The target is a four helix bundle protein from Bacteroidota.

Target sequence: MSERRNIFTHRQIRRSSRSANICTIEAYRKRRFPNHFVSKLTDVDMENSETQGWLEFSLACNYINNEVYDKLHSLSDEIGRLVQYMIDNPGKFGAGQ

Starting minibinder sequence: MEKIELSEEDRKVLERFKELTEEEIEELLKNPDFKEENIEDLLDVYEDLKEIKKIIKEIINSN

Backbone model:
Amino acid sequence: MSERRNIFTHRQIRRSSRSANICTIEAYRKRRFPNHFVSKLTDVDMENSETQGWLEFSLACNYINNEVYDKLHSLSDEIGRLVQYMIDNPGKFGAGQ
Amino acid sequence: MEKIELSEEDRKVLERFKELTEEEIEELLKNPDFKEENIEDLLDVYEDLKEIKKIIKEIINSN
């Protein structure tokens, strides 16, 4: 039973990080269209936050250790801060060209 | 929240996680605390996060 939840949890982390990656690609390609740029960045923020939630769940269940958690979570934190700054300032990043 | 104590050797292996090569991936697969499927999923997550940062850098640098 715990083996199934471990596998399921890690697949959920991968699903959300993959979706965040795809949404970031879409934001990059649509950055000259401010509304599309922000919309895709909002999707990145949502999927990145879900990745953090699953990482915390995995740590709490001992599916990952602190070192793996800290490494992945700190990358996700940095992404979240950058994405929020771009959402708040879309004209600074090529949007509205 | 339960914490797992790590040996010094385990800490050194995990600190190398940020710049893993193919050879380092194979070494992690020998770790009895990581199942093969879990390692691959976590490495996929790591690669996704790195790619996101790379794209963000390109967005920033295009200004």

All structures and effects of sequence changes here are computational predictions, not measurements.

## Variant 1

Problem: What do the binder swaps E19N and D48Y do?

Solution: The variant ties with the starting design in silico. Binder Tyr48 still rests against target Ser17, Arg18 and Asn21, but gives up aspartate's hydrogen bonds and salt bridge, suggesting these are dispensable. Binder position 19 makes no steady contact either way.

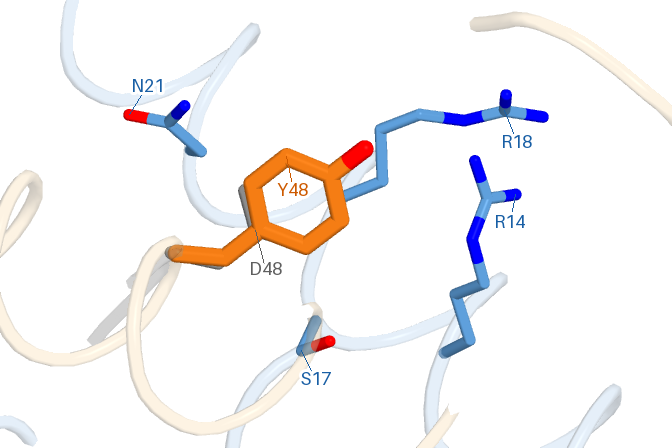
D48Y near target Ser17, Arg18 and Asn21, with the old side chain gray, the new orange and target residues blue. Each close-up shows one of several predicted models, with close polar atoms joined by dashes; some don't hold up in repeat predictions, and the text doesn't count them.

## Variant 2

Problem: How do E2D and D48E fare?

Solution: They are expected to reduce affinity. Binder Glu2 has no steady contact to lose, so the longer Glu48 may fit poorly beside target Ser17 and Asn21, but no reliable pose emerges to check this.

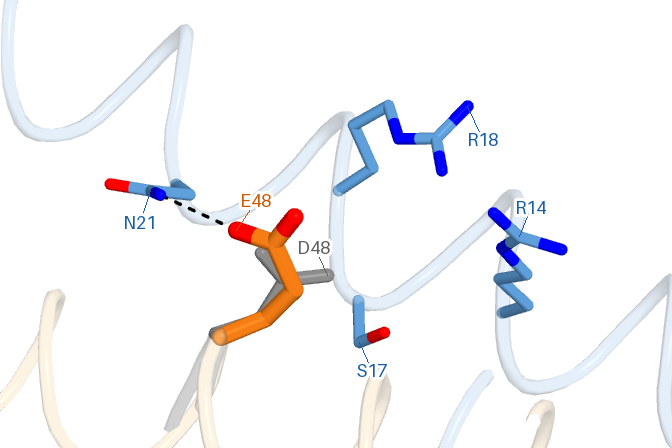
D48E beside target Ser17, Arg18 and Asn21.

## Variant 3

Problem: What follows from L14S, I55M and I56M?

Solution: Predicted affinity holds level. Binder Met56 additionally reaches target Thr24, Val44, Ile79 and Val83, while binder Met55 loses target Tyr28 and binder Ser14 has no steady partner. Gains and losses may cancel.

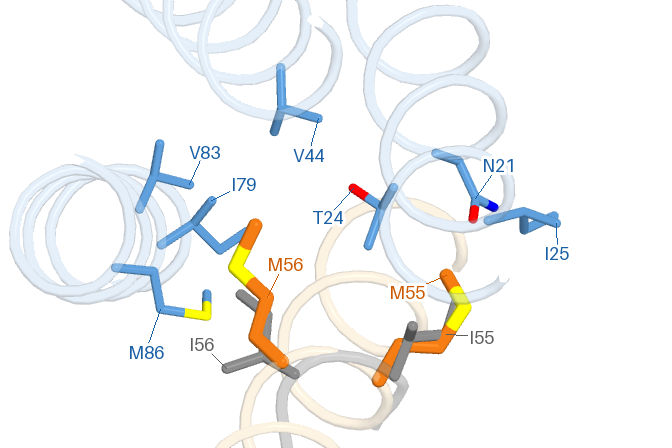
I55M and I56M among target Thr24, Ile25, Ile79 and Met86.

## Variant 4

Problem: Does N63Q change anything?

Solution: The variant matches the incumbent in silico. The binder's last residue trades a hydrogen bond to the backbone of target Lys92 for packing against target Phe93, apparently an even exchange.

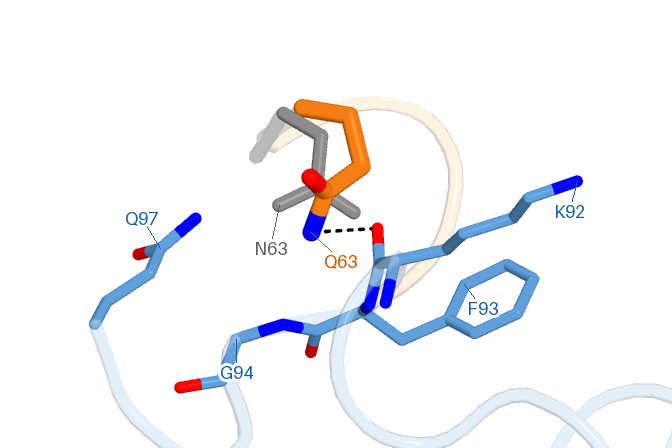
N63Q near target Lys92 and Phe93.

## Variant 5

Problem: What comes of L14V, N38K and I52N?

Solution: The variant underperforms in silico and cannot be placed confidently. Binder Ile52 normally nestles against target Ala20, Asn21, Thr24 and Ile79, where polar asparagine may fit badly. Replacing binder Asn38, which hydrogen-bonds to target Asn6, could also contribute.

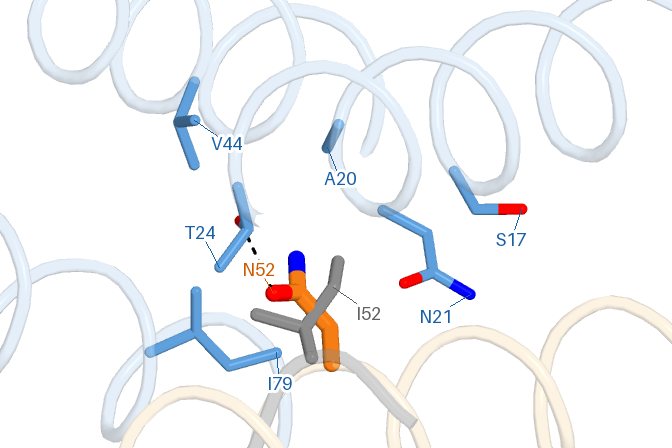
I52N among target Ala20, Asn21, Thr24 and Ile79.

## Variant 6

Problem: Do the charge-preserving swaps E24D and D44E matter?

Solution: They are expected to enhance affinity, and the variant becomes the incumbent. Binder Glu44 keeps the salt bridge to target Arg14 and, perhaps through longer reach, adds target Arg18. As the pose shifts, binder Asp24 pairs with target Lys71, and binder Leu20 meets target Val68. Neither swap can be credited alone.

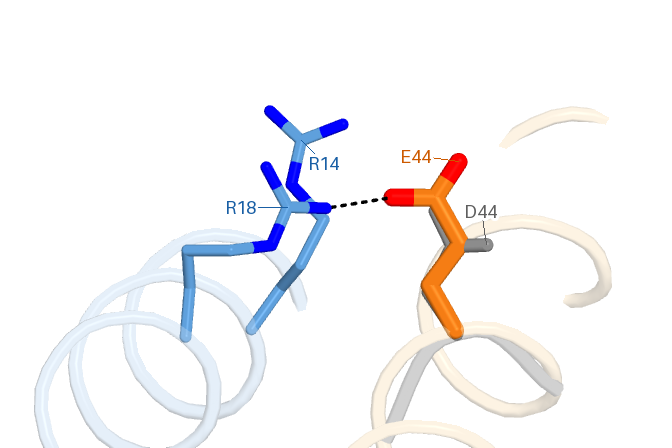
D44E with target Arg14 and Arg18.

## Variant 7

Problem: What does the loop swap K35T do?

Solution: It underperforms in silico. Binder Lys35 lies against target Glu3, which the shorter threonine only grazes. A long, positive side chain probably suits this acidic neighbor better.

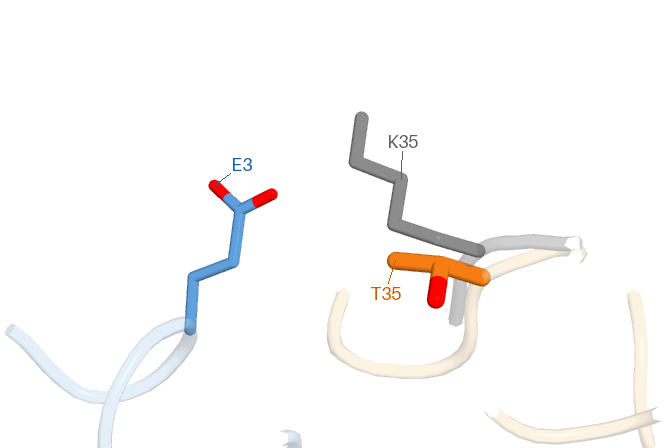
K35T beside target Glu3.

## Variant 8

Problem: How do T21E and I59Y compare with the incumbent?

Solution: They underperform by a wide margin in silico, leaving no trustworthy pose. Binder Ile59 sits among target Tyr28, Phe37, Met86 and Phe93, a hydrophobic cluster that tyrosine may overcrowd. Binder Thr21 only brushes target Lys71, though its swap may also matter.

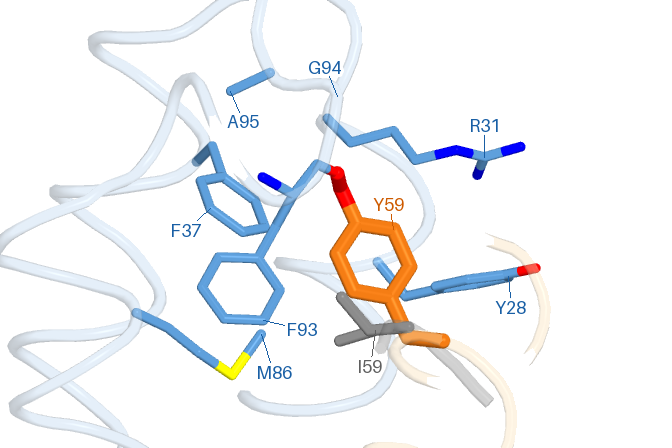
I59Y among target Tyr28, Phe37, Met86 and Phe93.

## Variant 9

Problem: What happens with D33G, I56L and S62K?

Solution: Affinity is expected to fall. Binder Gly33 makes only glancing contacts, and binder Leu56 broadens the hydrophobic packing. Binder Lys62 hydrogen-bonds to target Tyr28 but approaches target Arg31. That repulsion, or the lost salt bridge to target Lys71, may explain the drop.

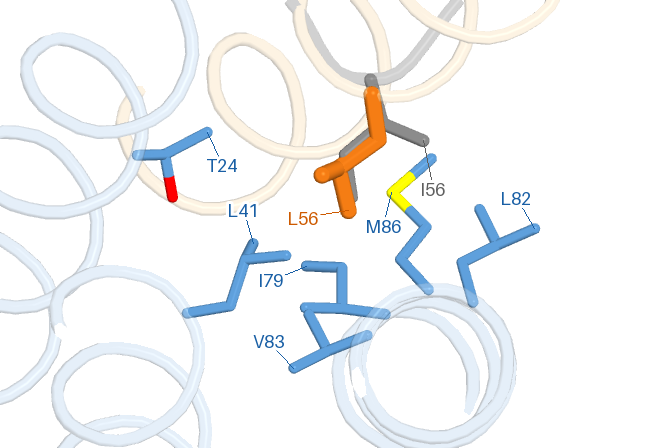
I56L among target Ile79, Leu82, Val83 and Met86.

## Variant 10

Problem: Where does F34N leave the design?

Solution: It underperforms in silico. Binder Phe34 leans on target Tyr63, whereas asparagine finds no lasting partner. Contacts with target Val68 and Lys71 also disappear, so the ring may help position this part of the binder.

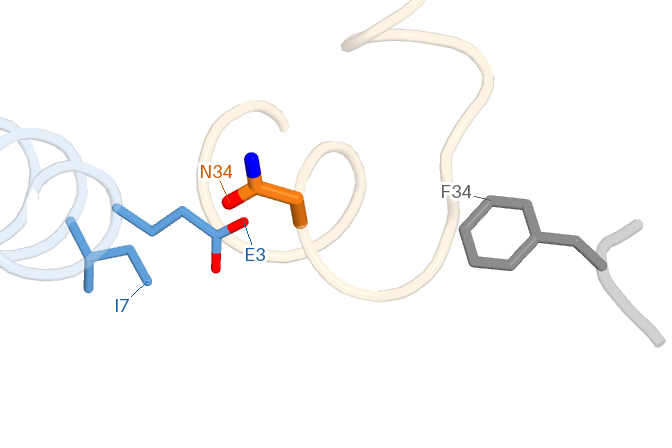
F34N near target Glu3 and Ile7, with the old binder overlaid on the new pose.

## Variant 11

Problem: What does D33G do alone?

Solution: It far outperforms the incumbent in silico and is carried forward. Binder Asp33 only skims the target, but Gly33 makes a backbone hydrogen bond to target Asn6. Glycine's flexibility plausibly lets the loop settle closer, a benefit that the accompanying swaps in variant 9 seem to block.

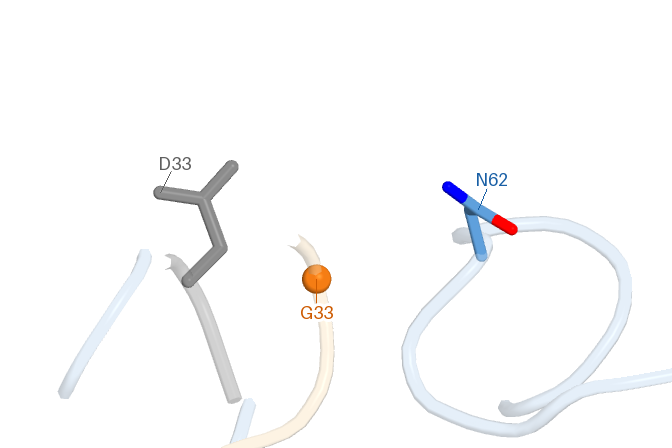
D33G near target Asn62, with the old binder overlaid on the new pose.

## Variant 12

Problem: How do N38V and N63Q fare together?

Solution: They are expected to reduce affinity sharply. Binder Val38 loses asparagine's hydrogen bonds to target Asn6 and His10, meeting target Tyr63 in a shifted pose. Binder Gln63 touches target Phe93 as in the neutral variant 4, making N38V the likelier cause.

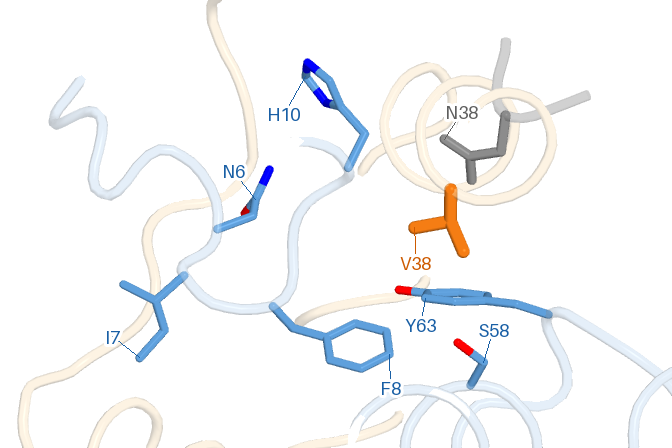
N38V near target Asn6, His10 and Tyr63.

## Variant 13

Problem: What results from K18F, N38V and I56L?

Solution: The variant underperforms heavily in silico. Binder Phe18 finds target Trp54 and binder Leu56 packs more widely, but the pose moves and binder position 38 again loses its hydrogen bonds. The added packing apparently cannot compensate.

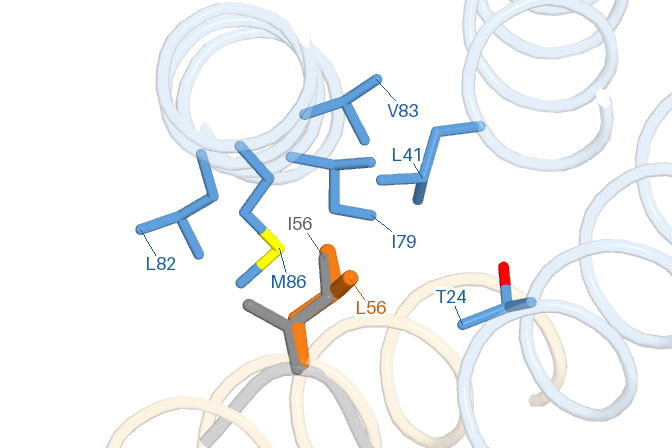
I56L beside target Thr24, Ile79, Leu82 and Met86.

## Variant 14

Problem: What about N38V, Y46R and N63Q?

Solution: A large loss of affinity is expected. Binder Arg46 keeps target Leu72 but loses target Leu75, bringing charge to a hydrophobic surface, while binder Gln63 stays peripheral. N38V, which again removes hydrogen bonds, obscures the arginine's own effect.

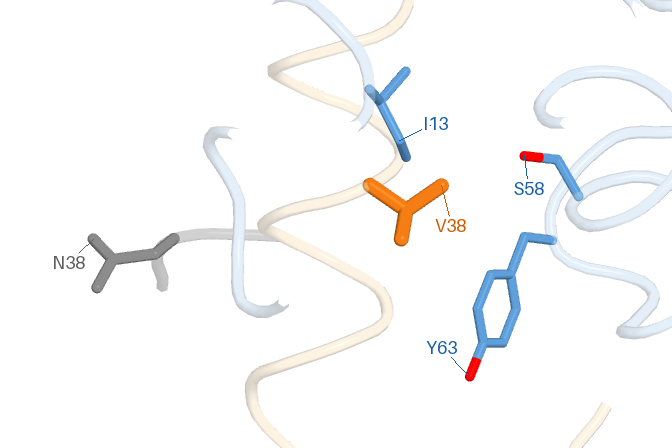
N38V near target Ile13 and Tyr63, with the old binder overlaid on the new pose.

## Variant 15

Problem: How does the design respond to V45I and I59G?

Solution: It greatly underperforms in silico. Binder Ile45 keeps target Ile13 and Arg14 but loses Ser17. Binder Gly59 has no side chain to fill the cluster around target Phe37, Met86 and Phe93, probably the larger cost, and glycine also tends to destabilize helices.

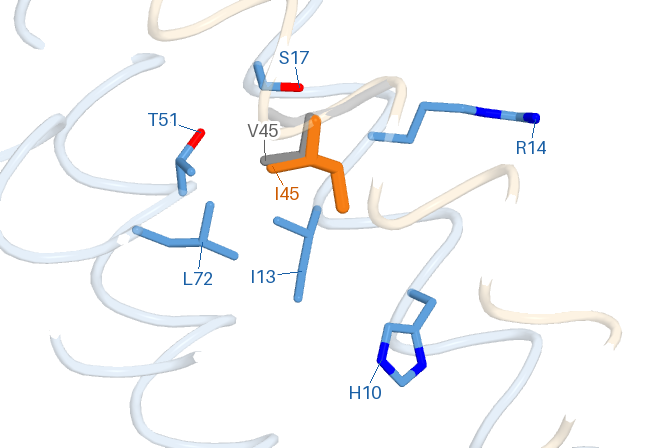
V45I among target Ile13, Arg14 and Ser17.

## Variant 16

Problem: What is the effect of K18F, D48N and E51K?

Solution: The variant outperforms the incumbent in silico and replaces it. Binder Phe18 lies against target Val68, Lys71 and Leu72, where lysine hardly made contact. Binder Asn48 keeps a hydrogen bond to target Ser17 but drops the Arg18 salt bridge, and binder Lys51 merely grazes target Asn21. Target Lys71 switches its salt bridge from binder Asp24 to Glu19. The aromatic packing may drive the gain, but no variant isolates it.

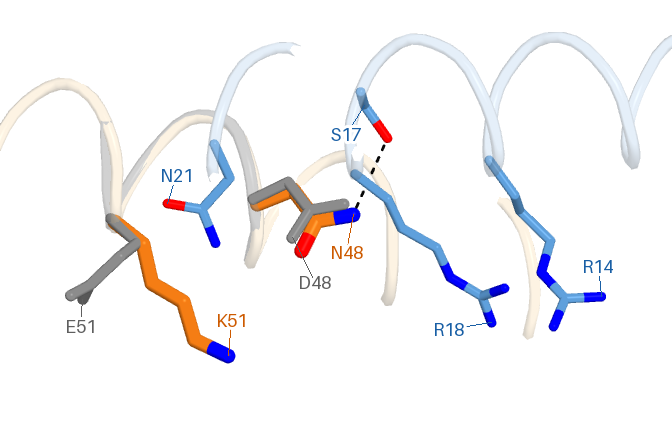
D48N and E51K near target Ser17, Arg18 and Asn21.

## Variant 17

Problem: What do E19D and K53Y bring?

Solution: They are expected to reduce affinity greatly. The shorter binder Asp19 loses the salt bridge to target Lys71. Binder Tyr53 adds packing against target Leu75 and Leu82 but forfeits the bridge to target Glu78. Either lost charge pair could be responsible.

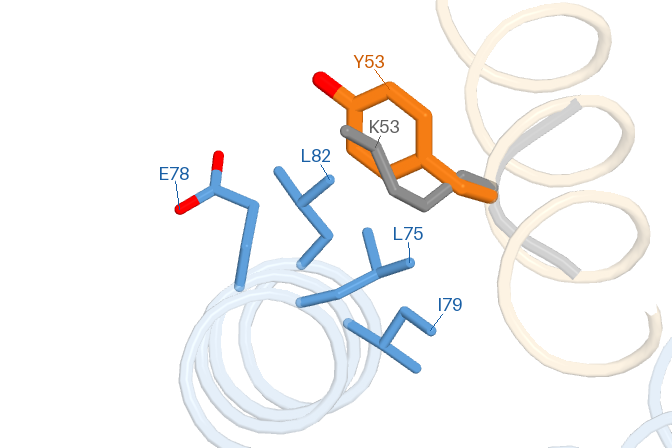
K53Y among target Leu75, Glu78, Ile79 and Leu82.

## The final design

Variant 16 is the best overall and far outperforms the start in silico. It carries K18F, E24D, D33G, D44E, D48N and E51K.

Final sequence: MEKIELSEEDRKVLERFFELTEEDIEELLKNPGFKEENIEDLLEVYENLKKIKKIIKEIINSN

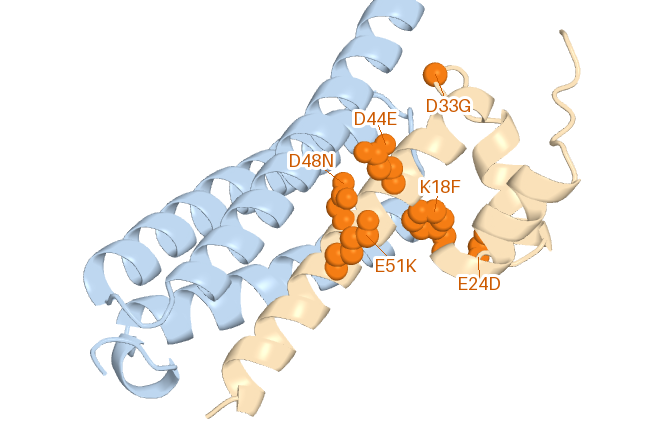
The final complex, with the target pale blue, the binder pale orange and changed side chains as orange spheres.

The predictions favor a hydrophobic face on the binder's third helix, formed by Leu42, Val45, Tyr46, Leu49, Ile52, Ile55, Ile56 and Ile59, with methionines tolerated together at 55 and 56. Aromatic binder residues Phe18 and Phe34 also appear useful.

Around this face, they favor complementary charges with enough reach: binder Asp41 and Glu44 toward target Arg14, binder Glu44 also toward target Arg18, binder Glu19 toward target Lys71, and binder Lys53 toward target Glu78. Near target Glu3, Asn6 and His10, the binder does best with flexible Gly33, long Lys35 and hydrogen-bonding Asn38. Binder position 48 seems not to need a charge.

The predictions disfavor replacing binder Asn38, making position 52 polar, putting glycine or tyrosine at 59, placing positive charge near target Arg31, and breaking the salt bridges to target Lys71 and Glu78, though these cautions rest on swaps made in combination.